# Designing a minibinder for a cricket accessory gland protein

How do you grip a surface that is charged in one place and greasy in the next? On this accessory gland protein from Gryllus longicercus, an arginine-rich loop leads into a helix bearing both charged and hydrophobic side chains. A binder must accommodate both.

Target sequence: MLVPMRGGCAPRALTGGVWAADRAEAVGEGYRRRCDSQMEARARIMEVMEAHGTLAYGLPYYDCDLDGSFGPVQDADNGARFCARKNNTMIKGYMDADGTDMNCNCARDEDREKPQKVCLGNGNYNPKQKDGEDPFCVDQDGYFTKKVNSDNSCTS

Starting binder: QTREEFVQRMQQEHREFLEENSQVPPDAAAADPDGDGDGYVNQEEYDQFMEQLEEEFRQFEEEQQ

Co-folded model of the target and the binder:
């Protein structure tokens, strides 16, 4: 009986042949998410190329989250980076040619839940946010850090 | 015809397989709070497809010799 949890080289088994394992057929068991699948295909194609002495080229790269879905920051064809949903569709309006320190946490939160968020052009949280009329400061991931300064800024 | 064209076709076939065979089980929709419907692929069907795809690519590479 094989445990079905393998990247790349796993034997093909839907279940382990154990009824208790079949009861754990909740989401994810015996299934694979799309970003992980894309990256596995890339790796397998590269292995075939290497086995024949061919340099790997022209294969797309996707940045995957830990759960196997597409990550929040992806590369555009022109070399810029953009904010993406978990299904790799673009969240319009968020792009950064350099992509340094880009995390897109604000863009994704704004897209999903429609809270009043203020995002930077790269999809990160603006340090200064508002809850109704009350301004406050956040870090790059959107977590509260402090009340605004007396001059209404969030600088330290 | 070319290796680059063959690889691009394989990538397109893989993408089409994922698009045609992805599903969102009811339990996944309930357990996934973002609910964006990114889909899942059955692992056995995926492995079977990938074995066929790799075999086609290996045969192509051998013919290039």
């Amino acid at each position: 009986m094989l445990v079905p949890m393998r990247g790349g080289c796993a034997p093909r088994a839907l279940t382990g042949g154990v009824w208790a394992a079949d009861r754990a057929e909740a989401v994810g068991e015996g299934y694979r998410r799309r970003c992980d699948s894309q990256m596995e295909a890339r790796a397998r194609i590269m292995e075939v190329m290497e086995a024949h002495g061919t340099l790997a080229y022209g294969l797309p790269y996707y940045d995957c989250d830990l759960d196997g879905s597409f990550g929040p920051v992806q590369d555009a064809d022109n070399g810029a980076r953009f904010c993406a949903r978990k299904n790799n569709t673009m969240i319009k309006g968020y792009m950064d040619a350099d992509g340094t320190d880009m995390n897109c946490n604000c863009a994704r939160d704004e897209d999903r839940e429609k809270p009043q968020k203020v995002c930077l052009g790269n999809g990160n949280y603006n340090p200064k946010q508002k809850d109704g009329e009350d301004p406050f400061c956040v870090d790059q991931d959107g977590y509260f850090t402090k009340k605004v300064n007396s001059d209404n800024s969030c600088t330290s | 015809q070319t290796r680059e064209e063959f690889v691009q076709r394989m990538q397109q076939e893989h993408r089409e397989f994922l698009e045609e065979n992805s599903q969102v089980p009811p339990d996944a929709a309930a357990a996934d709070p973002d609910g964006d419907g990114d889909g899942y692929v059955n692992q056995e069907e995926y492995d079977q497809f990938m074995e066929q795809l790799e075999e086609e690519f290996r045969q192509f590479e051998e013919e290039q010799q």

The 65-residue binder meets this site with two helices and the long loop between them. Every structure and binding effect here comes from computation, not from laboratory measurement. Each step mutates the binder, starting from the best design so far, and is compared with that design.

## Step 1: N42S, E51Y, E61K

Q: What do N42S, E51Y and E61K do together?

A: Predicted affinity is much lower. Loop residue Asn42 and helix 2's Glu51 only graze the target, while Glu61 rests against target His52. The mutant has no reliable pose, so blame cannot be assigned.

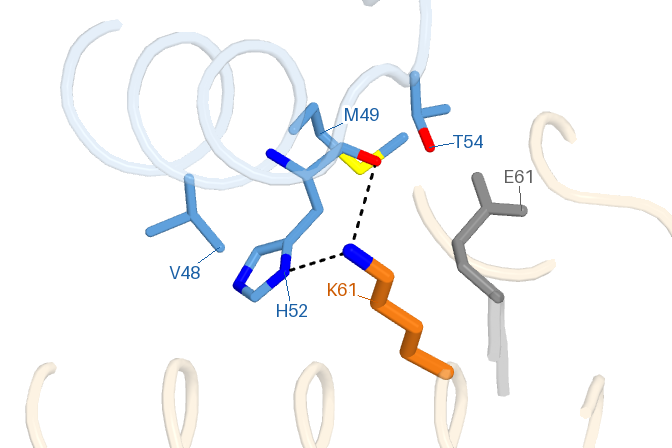
E61K near target Val48, Met49, His52 and Thr54, with the old side chain gray, the new one orange and target residues blue. These views use one predicted model apiece and draw its polar contacts as dashes; some don't hold up in repeat predictions, and the text doesn't count them.

## Step 2: S22L, D34R, Y46M

Q: How do S22L, D34R and Y46M fare?

A: Predicted binding is essentially unchanged, and the starting design stays. In the loop, Leu22 settles against target Arg34. Binder position 34 trades its salt bridge with target Lys86 for a backbone hydrogen bond to Arg112, despite their like charges. On helix 2, Met46 touches target Ala41 instead of Tyr46's partners Arg32, Ser37 and Glu40. The pose shifts, and gains may offset losses.

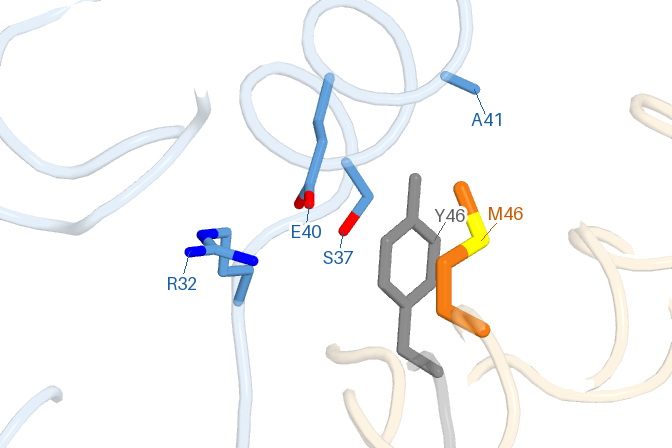
Y46M with target Arg32, Ser37, Glu40 and Ala41.

## Step 3: D38A

Q: What happens with D38A in the loop?

A: Predicted binding is reduced, and the complex becomes uncertain. Asp38 forms a salt bridge with target Arg33 and touches Asn87. Alanine cannot supply that charge, which probably explains the loss.

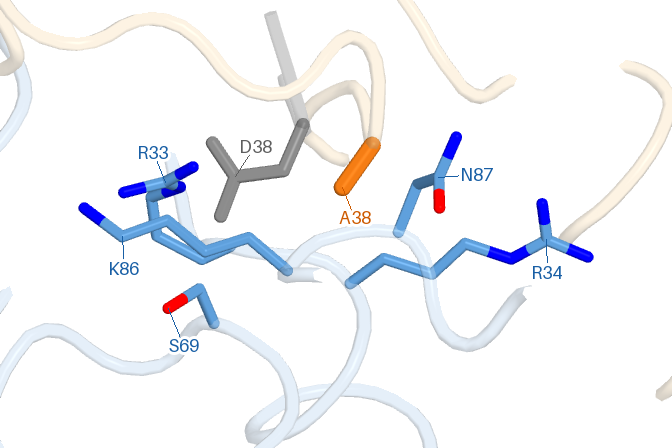
D38A with target Arg33, Arg34, Lys86 and Asn87.

## Step 4: E61Q

Q: What does E61Q do near the end of helix 2?

A: It lowers predicted affinity and leaves no dependable pose. Glutamine keeps roughly glutamate's shape, so the negative charge beside target His52 may matter, although the original contact is only packing.

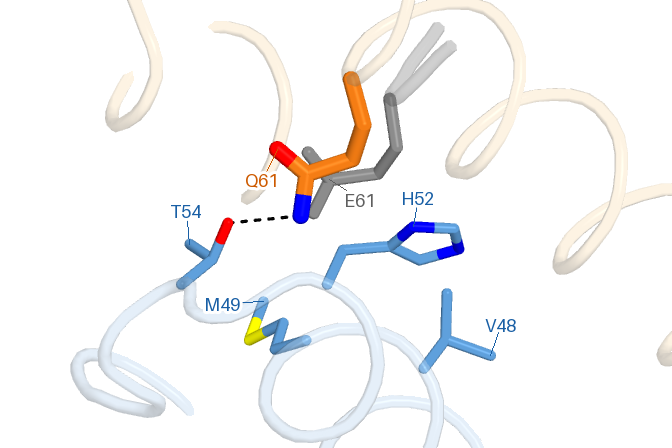
E61Q with target Val48, Met49, His52 and Thr54.

## Step 5: Y40M

Q: How does the loop respond to Y40M?

A: Predicted affinity holds about level, and the mutation is not kept. Met40 retains Tyr40's contacts with target Tyr31 and Arg33 but loses Val27, while binder Asp32 and Asp34 gain salt bridges. An aromatic ring seems optional here.

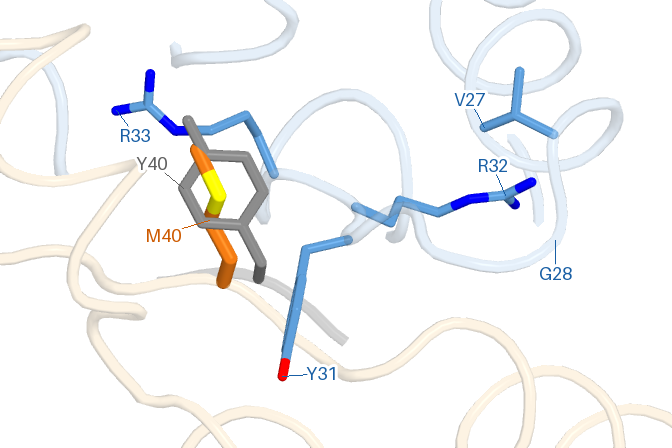
Y40M with target Val27, Tyr31, Arg32 and Arg33.

## Step 6: D38Q

Q: What about D38Q?

A: Predicted affinity is lower, with no trustworthy placement. Glutamine can hydrogen-bond but cannot form a salt bridge with target Arg33. Together with the alanine result, this suggests the position needs its charge.

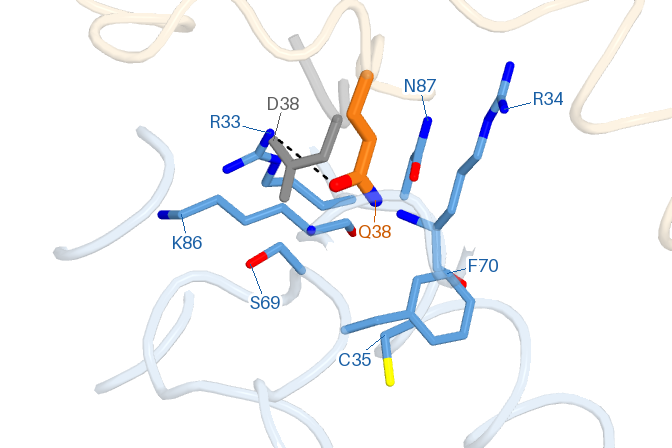
D38Q with target Arg33, Arg34, Lys86 and Asn87.

## Step 7: V7F, D47Q, E54W

Q: What follows from V7F, D47Q and E54W?

A: Predicted binding is reduced, and the pose is unresolved. Val7 on helix 1 only brushes the target, but Asp47 and Glu54 on helix 2 both pair with target Arg44. Removing both charges is a plausible cause, though no mutation is isolated.

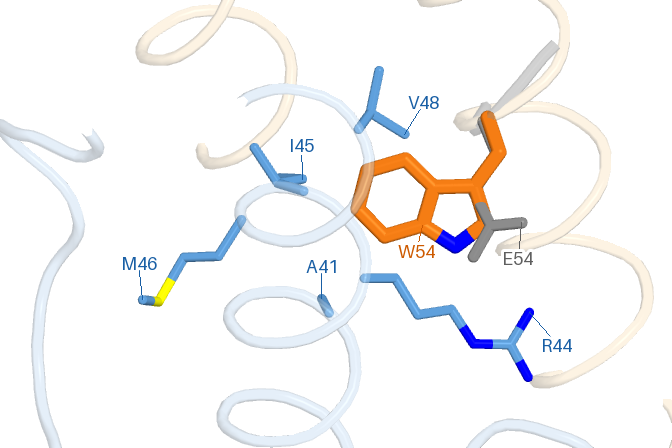
E54W laid onto the earlier design's pose, with target Ala41, Arg44, Ile45 and Val48.

## Step 8: Y46F, D47E, R58K

Q: How do Y46F, D47E and R58K on helix 2 play out?

A: Predicted affinity drops, and no convincing complex emerges. Phe46 lacks the hydroxyl for bonding to the backbone of target Ser37, and Glu47 lengthens the acid lying near target Arg44 and Glu40. Arg58 has little contact to lose. The cause remains unclear.

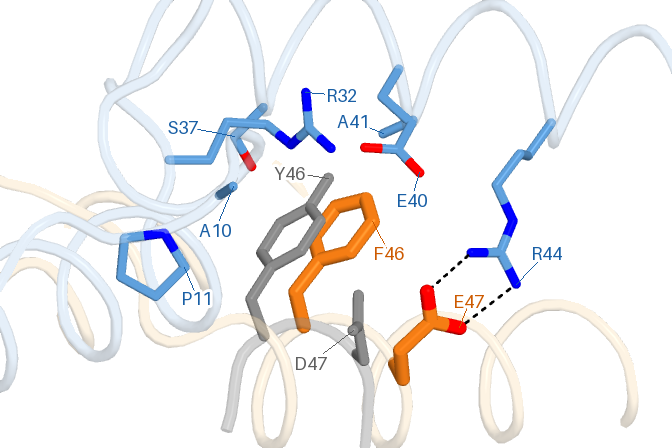
Y46F and D47E with target Arg32, Ser37, Glu40 and Arg44.

## Step 9: A28L

Q: What is the effect of A28L in the loop?

A: Predicted binding is about the same, so alanine stays. Leucine presses on target Val27, which alanine hardly reaches, but binder Gln23 loses its hold on target Tyr31. The changes may cancel.

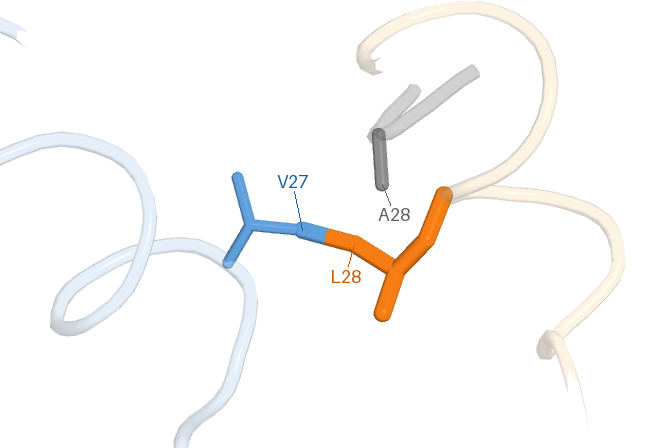
A28L with target Val27.

## Step 10: Q43G, E54K, E62F

Q: Where do Q43G, E54K and E62F lead?

A: They lead to lower predicted affinity and an uncertain pose. Gln43 makes a backbone hydrogen bond with target Gly30, Glu54 pairs with target Arg44, and Glu62 is peripheral. Glycine could loosen helix 2 and lysine could repel the arginine, but these effects cannot be separated.

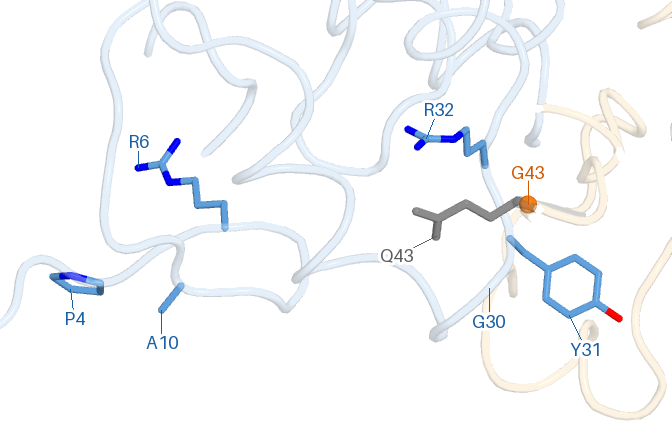
Q43G with target Gly30, Tyr31 and Arg32.

## Step 11: L18K

Q: What does L18K do on helix 1?

A: Predicted binding is sharply reduced, with no credible pose. Leu18 nestles against target Ser37 and Gln38. Lysine likely disrupts that packing and brings positive charge close to target Arg34.

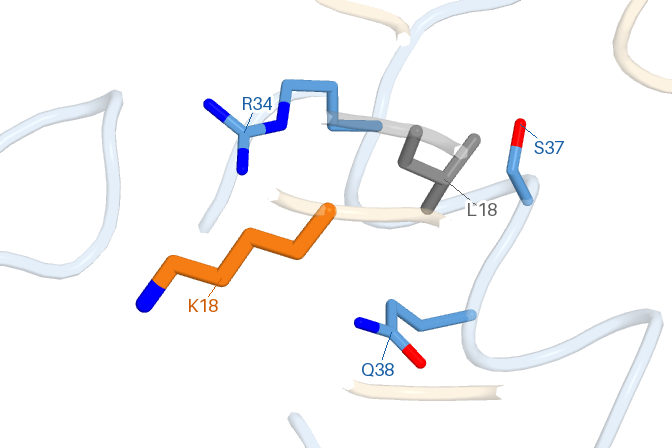
L18K laid onto the earlier design's pose, with target Arg34, Ser37 and Gln38.

## Step 12: E19I

Q: And its neighbor, with E19I?

A: Predicted affinity is lower, and the binder cannot be placed reliably. Glu19 scarcely touches target Arg34, so direct contacts do not explain this. Longer-range attraction may contribute.

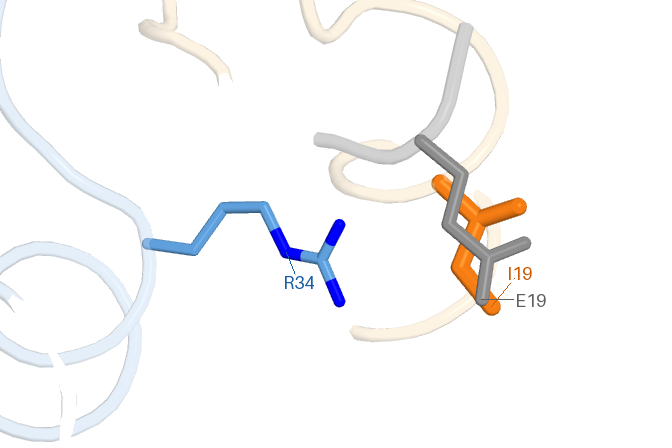
E19I with target Arg34.

## Step 13: F57N

Q: How does helix 2 take F57N?

A: Predicted binding is reduced, leaving the pose in doubt. Phe57 covers target Ile45, Val48 and Met49. Small, polar asparagine is presumably a poor match for that hydrophobic patch.

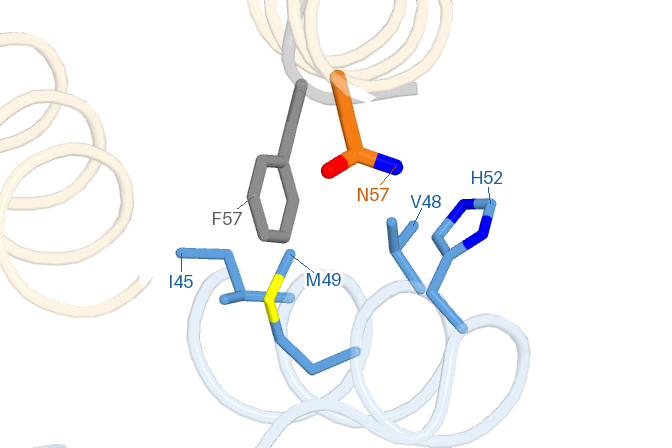
F57N with target Ile45, Val48, Met49 and His52.

## Step 14: Q23F, Q43E, Y46F

Q: What comes of Q23F, Q43E and Y46F?

A: Predicted affinity is effectively unchanged, and none is kept. In the loop, Phe23 touches target Tyr31 without glutamine's hydrogen bond. Glu43 adds packing on target Tyr31 and Arg32, plus a salt bridge to the latter. Phe46 loses its hydrogen bond to target Ser37 but still packs there, so the hydroxyl seems dispensable in this combination. The pose shifts, and binder Glu54 loses its salt bridge.

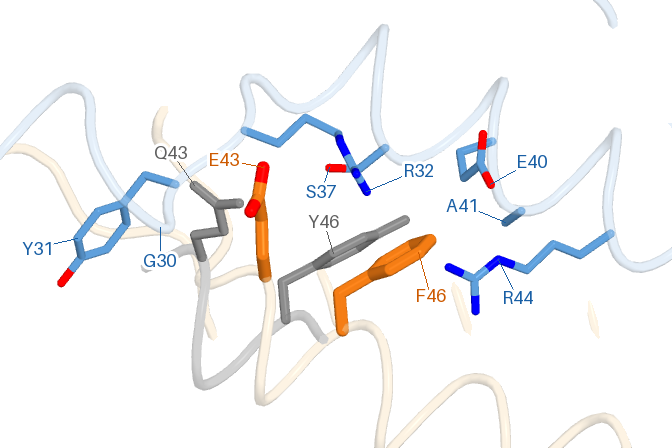
Y46F and Q43E with target Gly30, Tyr31, Arg32, Ser37 and Glu40.

## Step 15: G37D

Q: What does G37D do in the loop?

A: Predicted binding is improved, making this the best design so far. Gly37 has no steady contact, whereas Asp37 forms a salt bridge with target Arg33, already the partner of binder Asp38. A second acid appears to suit this arginine.

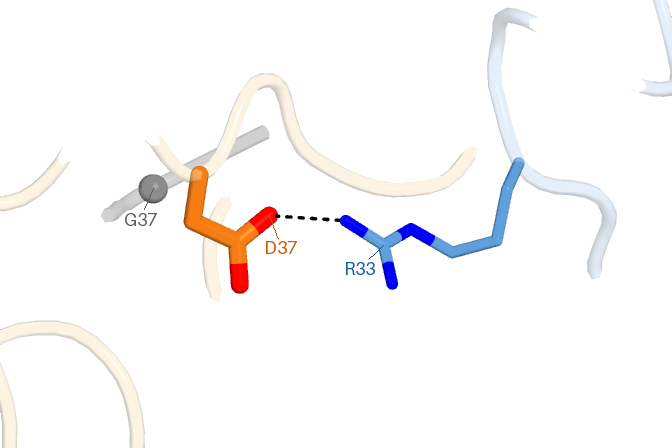
G37D with target Arg33.

## Step 16: A29P, Q43V, F57L

Q: With Asp37 in place, what do A29P, Q43V and F57L do?

A: Predicted affinity is much higher, and all three carry forward. Pro29, like the alanine it replaces, makes no lasting contact, though it might stiffen the loop. Val43 keeps the backbone bond to target Gly30 and adds packing on Tyr31 and Arg32. Leu57 covers the same hydrophobic trio as phenylalanine. No single mutation can claim the gain.

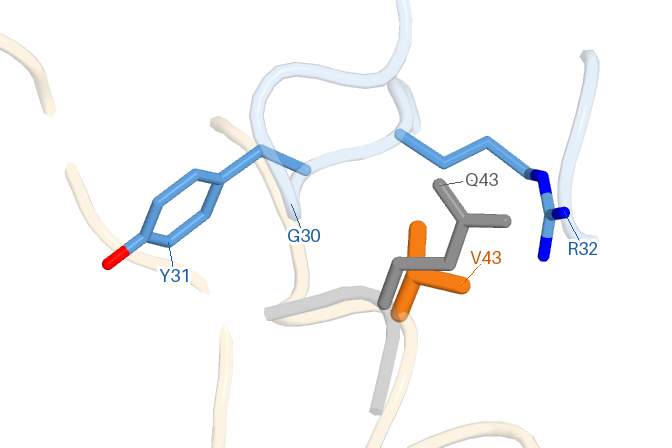
Q43V with target Gly30, Tyr31 and Arg32.

## Step 17: R3M, S22V, L57A

Q: What is the result of R3M, S22V and L57A?

A: Predicted binding is greatly reduced. On helix 1, Met3 keeps arginine's contact with target Thr54 and adds His52. Val22 touches target Arg34 but loses the hydrogen bond serine now makes there. Ala57 reaches only target Val48, leaving Ile45 and Met49. That lost packing fits the F57N result, although the other mutations may contribute.

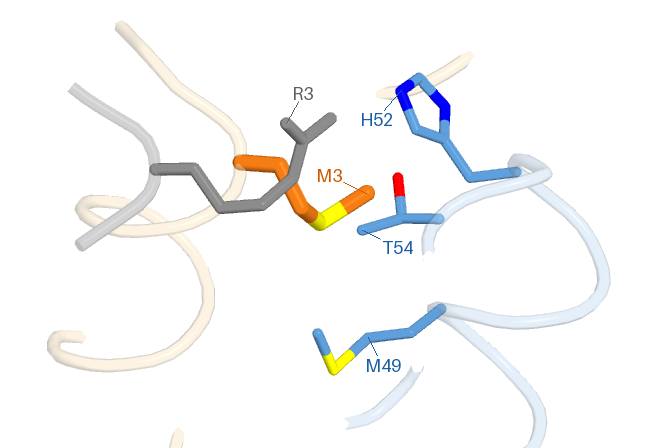
R3M with target Met49, His52 and Thr54.

## What this target wants

The best design overall comes from step 16 and carries A29P, G37D, Q43V and F57L. Its modelled interface is confident, and its predicted affinity is far higher than at the start.

Final binder: QTREEFVQRMQQEHREFLEENSQVPPDAPAADPDGDDDGYVNVEEYDQFMEQLEEELRQFEEEQQ

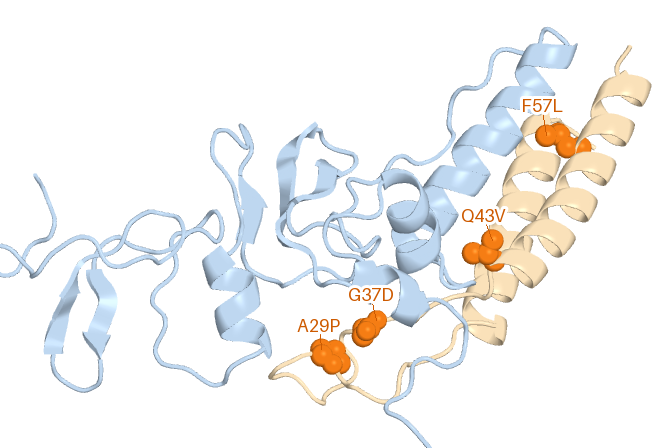
The whole final complex, with the target pale blue, the binder pale orange and side chains that differ from the start as orange spheres.

The predictions favor acids at binder positions 37 and 38, facing target Arg33, and a substantial hydrophobic side chain at 57, over target Ile45, Val48 and Met49. They also favor keeping Leu18 against target Ser37 and Gln38, along with Glu19 and Glu61.

Binder Val41 and Val43 hold the target's loop through backbone hydrogen bonds and packing, while Asp47 and Glu54 pair with target Arg44. The case for valine at 43 and for these two acids rests on combined mutations. Positions 28 and 40 look more forgiving.

The predictions argue against lysine at 18, a small or polar residue at 57, and neutral replacements at 19, 38 or 61. Extra contacts alone do not ensure higher predicted affinity, as Leu28 shows.